The target is a YlbF family regulator from Oscillospiraceae: MSDYIDILLTALEDELFPSLGKDYFLSLQQANDALTALSATLTDQQRALLDSYEDASAAAGSAYQDAYARRAFLLAREVYR

The starting binder is an antibody Fv: VH: QVQLVQSGAEVKKPGASVKVSCKASGYSLTNYKISWVRQAPGQGLEWMGWIKPKRGVTNYAQKLQGRVTMTTDTSTSTAYMELRSLRSDDTAVYYCARSNKLNPFITGLWGRGTLVTVSS VL: DIQMTQSPSSVSASVGDRVTITCRASQGINEYLAWYQQKPGKAPKLLIYAAFLLQSGVPSRFSGSGSGTDFTLTISSLQPEDFATYYCQQIYGRSYTFGGGTKVEIK

Folding the sequences together gives this model.
């Protein structure tokens, strides 16, 4: 049932960030630095468009992560029946 | 422009409640964790709690359990923090701040703060 | 909640001095620590994340180090604009607690 999986995903999300390692954060720094450099070349209107893109991209990423994690739970359930 | 716009300063009497709003301008709150942080005059930063708007999940500082409620209205992209049973030591500037789902440290998007004064 | 003990509570230093600020966590928090700068009347500004990563736009004289329970923010050569209060914050636990702050005053 999707509701109990949503509860599990919420709990897992809280445990996930403490488990992420140095390589993850170095990759985020590289992305953040590149975005900052790009943003410095943009007009105010272009920055607003970039902000809108990032918001939509975050929404798509969140949906993908939820779907991936649901599939992983269902697969694990089948493997360990 | 992307920013968090907070409601104006408030003056309250002890025992009353206050509800501070934090409106996201230019984007949706749904994919972000919203934290509330307060700072009494001349004092340090105190984390109050966070809310995940997508599912409405909250986590409050232990000291504030039972007195605080954090909510969101996704149709208006607005987060709310309500503090009940106000005391004089609740006088503070109240900030909202957001973090990205992928990087909890990204920030730099803070509201300007809302002064709440509790006095007789 | 994870308690963050920050020291010193204040420091007075001259331009060009090396300033070191420490935070200690009541339990291990890996690298899940941020450093903020706050000037009077302003919201905090992120300086360092993941204990050692410099936020974009922050001068390279700022650096962070540490892992586990003991963390350090260093300003290698203090500048007049560095007059501010500095806070650490952990985000390892479910609560996102701050240290008590360190006020840096320029002589």
């Amino acid at each position: 049932m999707s509701d109990y999986i949503d509860i599990l995903l919420t709990a897992l999300e809280d445990e996930l960030f403490p488990s992420l390692g140095k390589d993850y954060f170095l990759s985020l720094q590289q992305a953040n630095d590149a975005l900052t450099a790009l943003s410095a070349t943009l007009t105010d209107q272009q920055r607003a468009l970039l902000d809108s893109y990032e918001d939509a991209s975050a929404a798509a990423g969140s949906a993908y992560q939820d779907a991936y994690a649901r599939r992983a739970f269902l697969l694990a359930r089948e493997v360990y029946r | 422009q992307v920013q968090l716009v907070q409601s104006g300063a408030e003056v309250k009497k002890p025992g009353a409640s206050v509800k501070v709003s934090c409106k996201a301008s230019g984007y949706s709150l749904t994919n972000y964790k919203i934290s509330w942080v307060r700072q009494a005059p001349g004092q340090g930063l105190e984390w109050m709690g966070w809310i995940k708007p997508k599912r409405g999940v909250t986590n409050y500082a232990q000291k504030l359990q039972g007195r605080v409620t954090m909510t969101t209205d996704t149709s208006t992209s607005t987060a709310y923090m309500e503090l009940r049973s106000l005391r004089s030591d609740d006088t503070a500037v109240y900030y909202c701040a957001r973090s990205n789902k992928l990087n909890p440290f990204i920030t730099g998007l803070w509201g300007r703060g809302t002064l709440v004064t509790v006095s007789s | 909640d994870i308690q963050m003990t920050q020291s010193p509570s204040s420091v007075s230093a001259s331009v060009g001095d090396r300033v070191t600020i420490t935070c200690r966590a009541s339990q291990g928090i890996n690298e899940y620590l941020a450093w903020y700068q706050q000037k009077p009347g302003k919201a905090p500004k992120l300086l360092i994340y993941a204990a050692f990563l410099l936020q974009s736009g922050v001068p390279s004289r700022f650096s962070g180090s540490g892992s586990g329970t003991d963390f350090t923010l260093t300003i290698s050569s203090l500048q007049p604009e560095d007059f501010a209060t500095y806070y650490c914050q952990q985000i390892y636990g479910r609560s996102y607690t701050f240290g008590g702050g360190t006020k840096v005053e320029i002589k």

The site spans acidic helical surfaces and a loop running from target D14 to G21. At the start, the heavy chain faces carboxylates such as target E13, D55 and D66, while the light chain covers target P18, F25 and Q29. Binder residues are marked heavy or light and numbered sequentially along each chain, not by an antibody scheme. Every structure and binding effect described here is computed, not measured. Each round mutates the working design, meaning the best one so far.

Q: Characterise the predicted binding outcome of light S56->R.

A: Essentially unchanged binding. In CDR-L2, serine touches and hydrogen-bonds to target T36. Arginine instead reaches target S39 and forms salt bridges with D51 and E54. The pose shifts and some packing against target F25 and K22 is lost, which may cancel the gain. The mutation is not kept.

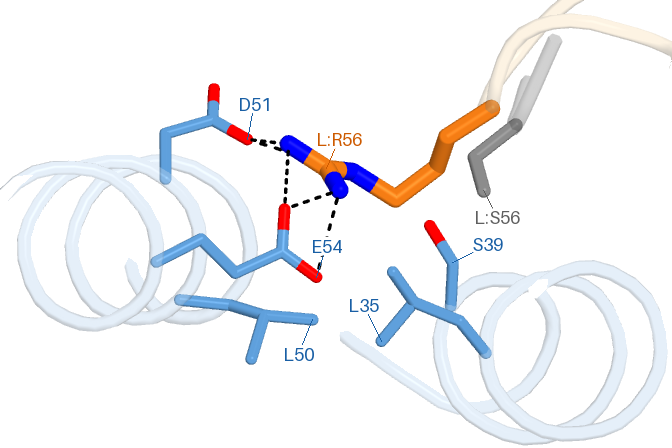
Light S56->R, with the old binder laid onto the new pose, shows the old side chain in gray, the new in orange and target S39, D51 and E54 in blue. Here and below, any dashes link polar atoms that lie close in one sampled model; the text follows the consensus of the predictions, so the two can differ.

Q: Is heavy N103->S predicted to weaken or strengthen binding?

A: Neither; it's steady. Both side chains at this CDR-H3 position rest against target L28. Serine adds a hydrogen bond to target Y24, but the backbone of heavy L102 loses its own, suggesting an even trade. Asparagine stays.

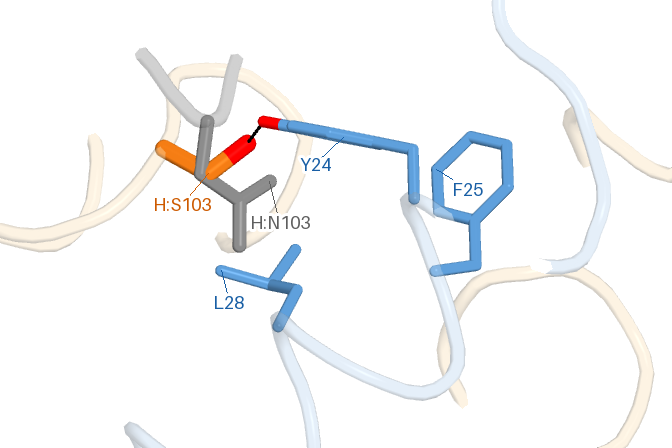
Heavy N103->S is shown beside target Y24, F25 and L28.

Q: Is the light S56->W variant worse at binding than the working design?

A: No, they're predicted to be comparable. Tryptophan gives up the hydrogen bond to target T36 and lies against D33 and T36. The broader contact may just compensate, and serine stays.

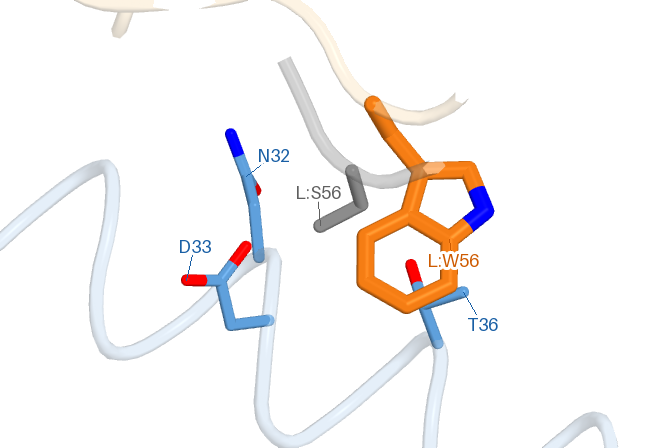
Light S56->W is shown with target N32, D33 and T36.

Q: How does heavy V57->T change predicted affinity for the target?

A: Probably leaves it unchanged. The CDR-H2 valine sits against target T10, which the similarly sized but more polar threonine only grazes. That contact seems to count for little, and the mutation is dropped.

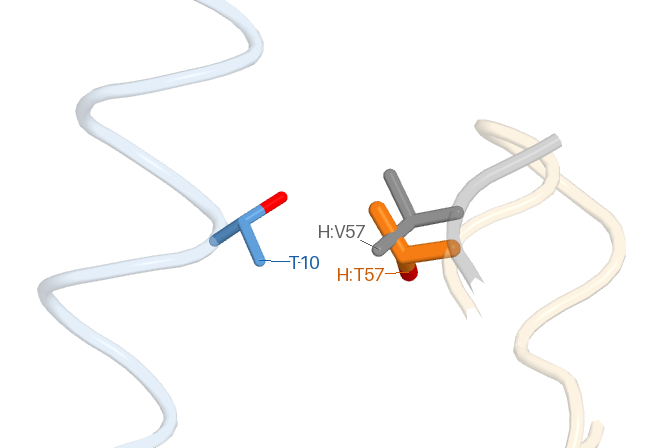
Heavy V57->T is shown next to target T10.

Q: Characterise the computed binding outcome of heavy K52->E.

A: About the same binding. This CDR-H2 charge reversal removes salt bridges to target E13 and D14 and puts a negative charge near E13. Heavy R55 also loses its bridge to target D6. The contacts do not explain why this is tolerated. Lysine stays.

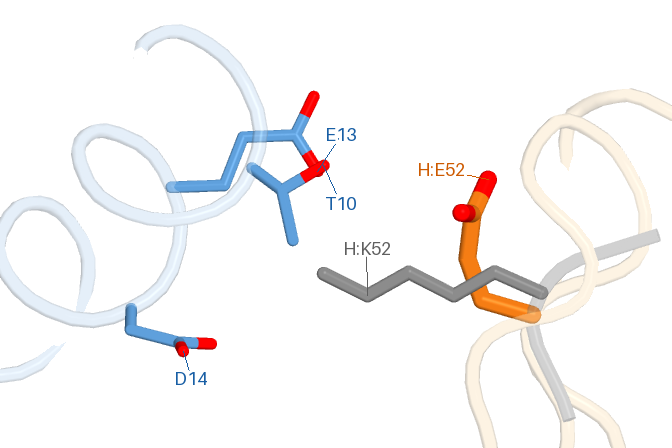
Heavy K52->E is shown with target T10, E13 and D14.

Q: Do heavy K101->N and heavy L102->R together weaken or strengthen binding?

A: Neither; predicted binding holds steady. In CDR-H3, asparagine gives up lysine's salt bridges to target E13 and D66 and merely brushes F17. Heavy R102 keeps the hydrogen bond to target Y24, which uses the binder's backbone. A new bridge from heavy R55 to target E13 may offset some of the loss. Neither mutation is kept.

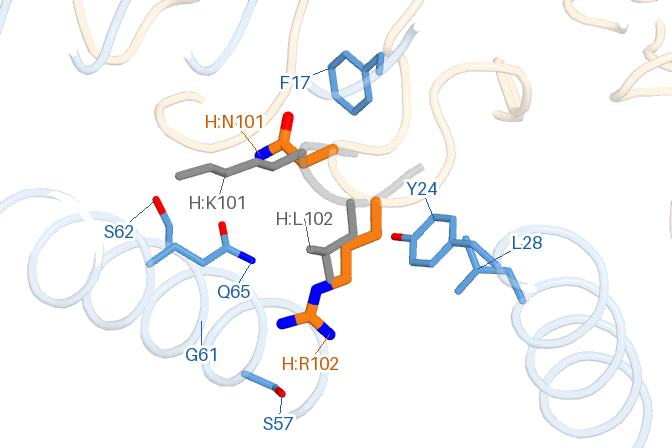
Heavy K101->N and L102->R are shown among target F17, Y24, L28, S62 and Q65.

Q: Is the heavy Y27->R variant worse at binding than the working design?

A: No, it's predicted to be better. The CDR-H1 tyrosine simply leans on target D55. Arginine lies along target D51 and D55 and forms salt bridges with both and with E54. A long, positive side chain appears well suited to acids clustered on neighbouring helical turns. The mutation enters the working design.

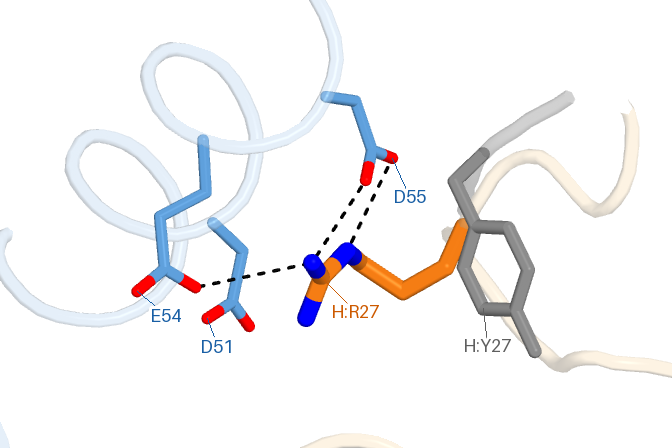
Heavy Y27->R is shown with target D51, E54 and D55.

Q: How does heavy N59->R change modelled affinity?

A: Probably raises it. Asparagine at this CDR-H2 position has no lasting contact with the target. Arginine reaches the target loop, pairing with D14, hydrogen-bonding to the E15 backbone and resting against E15 and L16. Its length and charge seem to outweigh contacts lost elsewhere with target E13 and F17. It is carried forward.

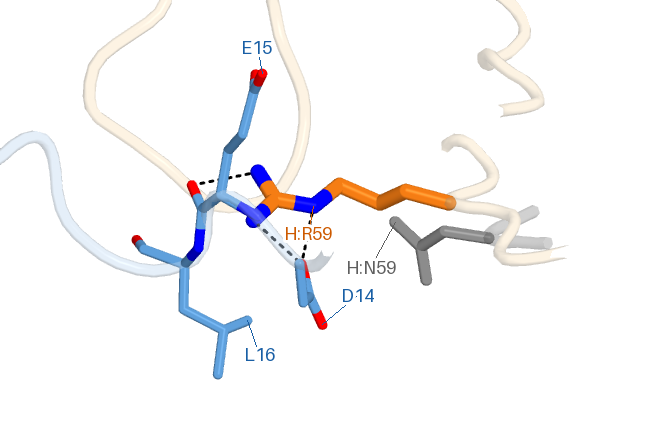
Heavy N59->R is shown beside target D14, E15 and L16.

Q: Characterise the predicted binding outcome of heavy K101->R.

A: Little or no change. Lysine now has a salt bridge to target E13 and a hydrogen bond to S62. Arginine keeps both and adds a hydrogen bond to target Q65, so it apparently does much the same job. The working design keeps lysine in this round.

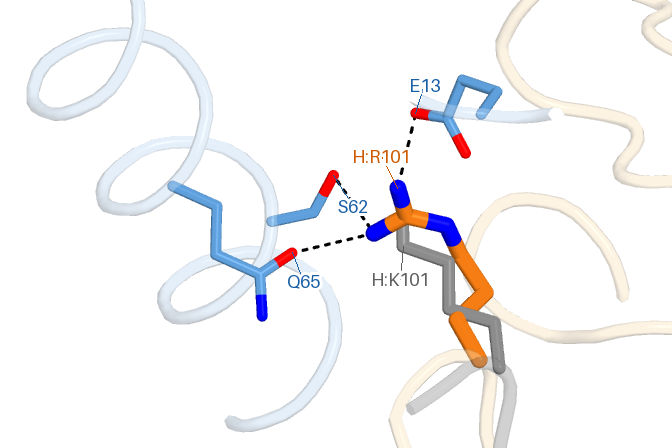
Heavy K101->R is shown with target E13, S62 and Q65.

Q: Does light S56->N weaken or strengthen binding to the target?

A: Weakens it, by prediction. In the working design, serine hydrogen-bonds to the side chain and backbone of target D33. Asparagine bonds to target T36 instead, and light Y49 loses contact with target Q29. Losing the D33 bonds may be the cost; the tolerated arginine and tryptophan replaced a serine that had not yet formed them. Serine stays.

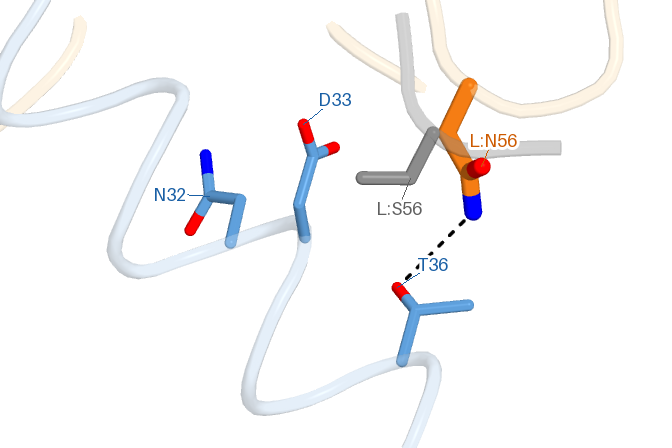
Light S56->N is shown near target N32, D33 and T36.

Q: Is the variant with heavy K101->R and light A50->Y worse at binding than the working design?

A: No, its computed binding is better. In CDR-L2, alanine touches only target F25, whereas tyrosine spreads over G21, K22 and F25 and hydrogen-bonds to the K22 backbone. Heavy R101 again engages target E13, S62 and Q65, and heavy W50 gains contacts with target D14 and E15. Since the arginine alone made little difference, the tyrosine probably supplies the gain, by itself or in partnership with it. Both are carried forward.

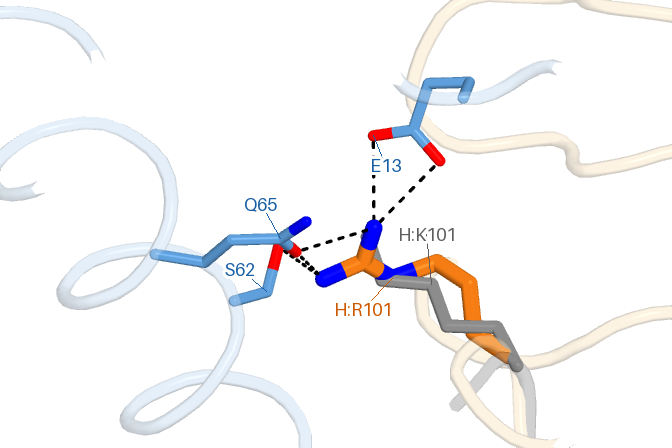
Heavy K101->R is shown beside target E13, S62 and Q65.

Q: How do heavy R27->Y and light Y32->F together change expected affinity?

A: They probably lower it. The heavy-chain reversion exchanges salt bridges with target D51, E54 and D55 for a hydrogen bond to D51. In CDR-L1, phenylalanine still covers target P18 and F25 and adds F17, but lacks the hydroxyl that bonds to the L20 backbone. Heavy K33 and W50 also lose their hold on target E15. The earlier gain from heavy R27 suggests the reversion hurts, but this round cannot divide the blame. Both are dropped.

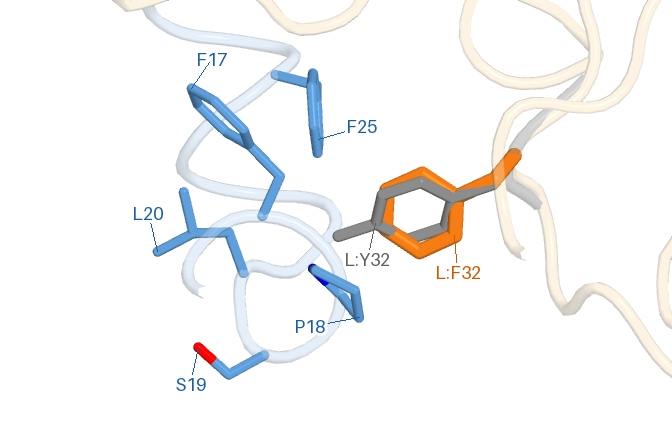
Light Y32->F is shown with target F17, P18, L20 and F25.

Q: Characterise the modelled binding outcome of heavy R55->P.

A: Greatly impaired binding. This CDR-H2 arginine stretches across target L9, T10 and E13 and forms a salt bridge with D66. Proline scarcely reaches target T10, and heavy K33 and W50 lose their bonds to target E15. Besides removing length and charge, proline restricts the backbone and may distort the binder's loop. Arginine stays.

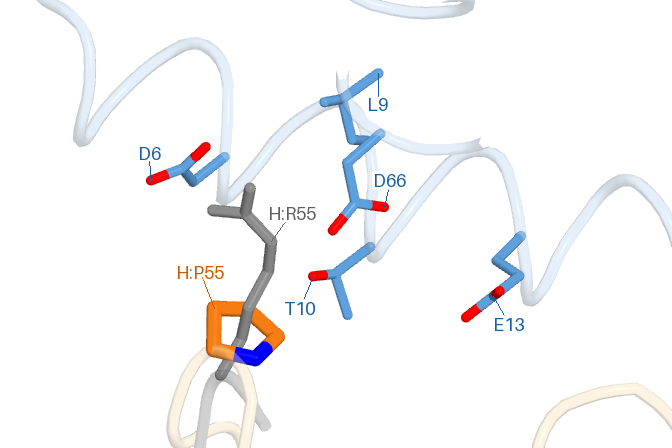
Heavy R55->P is shown among target L9, T10, E13 and D66.

Q: Is light Y32->R expected to weaken or strengthen binding?

A: Weaken it. Arginine hydrogen-bonds to the target backbone at F17 and P18 as well as L20, but loses the ring's snug contact with P18 and F25. The heavy K33 and W50 contacts with target E15 go too. Extra polar bonds appear not to replace the aromatic surface, and the mutation is dropped.

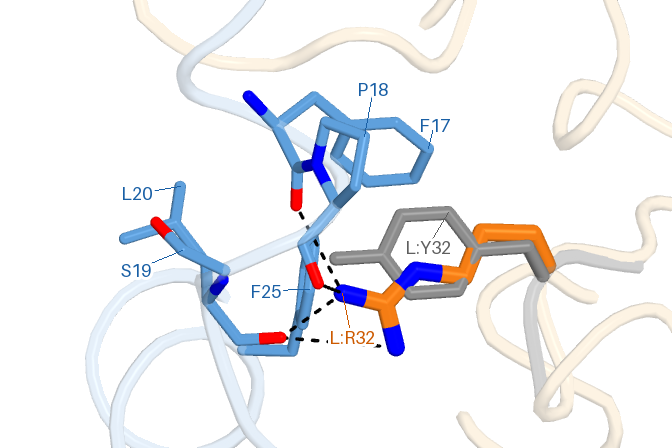
Light Y32->R is shown beside target F17, P18, L20 and F25.

Q: Is the heavy K54->T variant worse at binding than the working design?

A: Yes, it's predicted to be far worse. The CDR-H2 lysine pairs with target D66 and hydrogen-bonds to the side chain and backbone of S62. Threonine makes only glancing contact with S62, and is presumably too short and lacks the charge needed here. Heavy K33 and W50 again let go of target E15. Lysine stays.

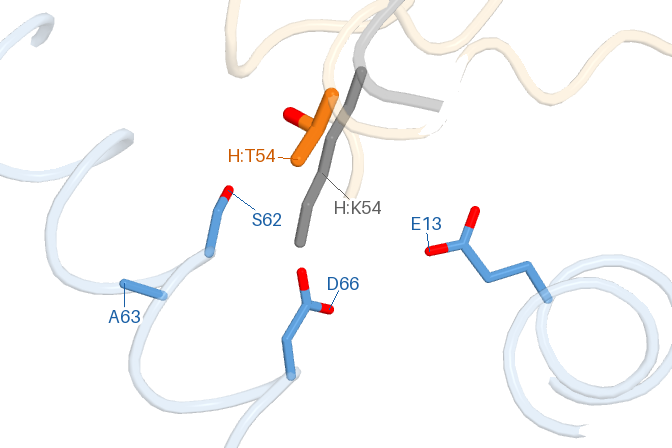
Heavy K54->T is shown with target E13, S62, A63 and D66.

Q: How do light Y32->H and light Y96->R together change predicted affinity?

A: They probably lower it. Histidine keeps the contact with target P18 and bonds to the F17 and L20 backbone, but no longer covers F25. In CDR-L3, arginine loses tyrosine's hydrogen bond to target E15 and finds no stable partner despite its positive charge. Heavy K33 and W50 also disengage from target E15. Either mutation could be responsible, and neither is kept.

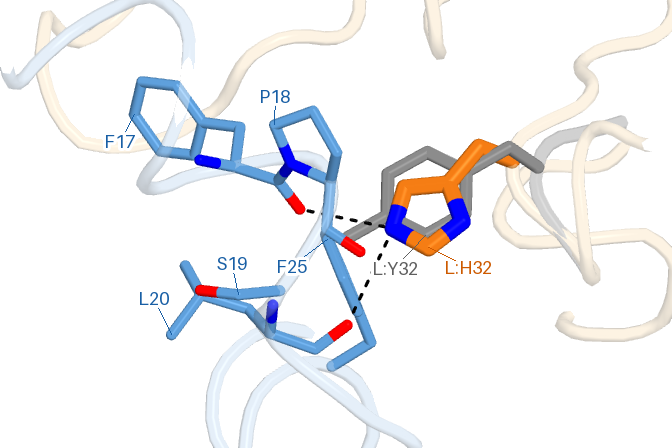
Light Y32->H is shown near target F17, P18, L20 and F25.

Q: Characterise the computed binding outcome of light Y32->L.

A: Impaired binding. Leucine preserves hydrophobic contact with target P18 and F25 but cannot hydrogen-bond to the L20 backbone. Every replacement tried here loses either that bond or some packing, suggesting that tyrosine's value lies in providing both. Heavy K33 and W50 lose target E15 once more, though this follows such varied mutations that it may reflect a general loosening. Tyrosine stays.

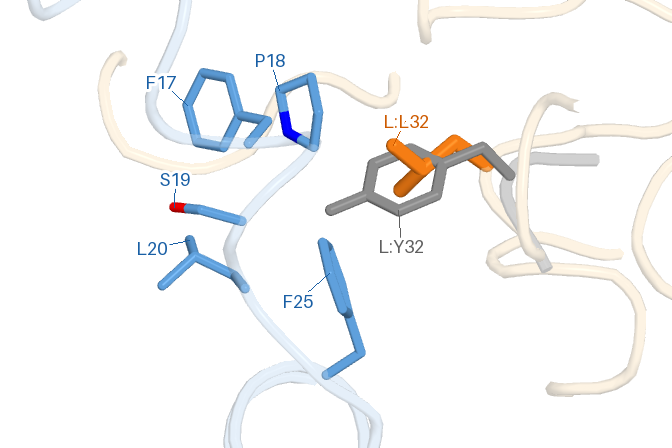
Light Y32->L is shown with target F17, P18, L20 and F25.

The best design overall carries heavy Y27->R, heavy N59->R, heavy K101->R and light A50->Y. It is predicted to bind far better than the starting design, and its interface is modelled with confidence.

Its sequence is: VH: QVQLVQSGAEVKKPGASVKVSCKASGRSLTNYKISWVRQAPGQGLEWMGWIKPKRGVTRYAQKLQGRVTMTTDTSTSTAYMELRSLRSDDTAVYYCARSNRLNPFITGLWGRGTLVTVSS VL: DIQMTQSPSSVSASVGDRVTITCRASQGINEYLAWYQQKPGKAPKLLIYYAFLLQSGVPSRFSGSGSGTDFTLTISSLQPEDFATYYCQQIYGRSYTFGGGTKVEIK

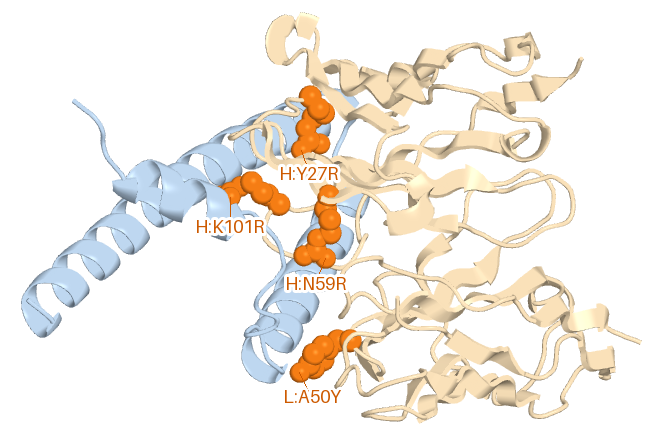
The whole final complex is shown with the target in pale blue, the binder in pale orange and the side chains that differ from the start as orange spheres.

Against this target, the predictions favor long, positive heavy-chain side chains placed within reach of acids. Heavy R27 meets target D51, E54 and D55, heavy R59 meets target D14 and the adjoining loop, and heavy K54 and R55 both pair with target D66. At heavy 101, either lysine or arginine can engage target E13.

On the light chain, they favor tyrosines at 32 and 50, whose rings cover the surface around target F25 while their hydroxyls bond to the target backbone. The small serine at light 56 suits target D33. The contacts from heavy K33, heavy W50 and light Y96 to target E15 also look worth preserving.

The predictions argue most strongly against threonine at heavy 54 and proline at heavy 55. They also disfavor asparagine at light 56 and replacements at light 32 that supply only part of tyrosine's chemistry. Positive charge alone is not enough: added arginine helps predicted binding where it reaches an acidic partner and leaves most of the surrounding interface in place.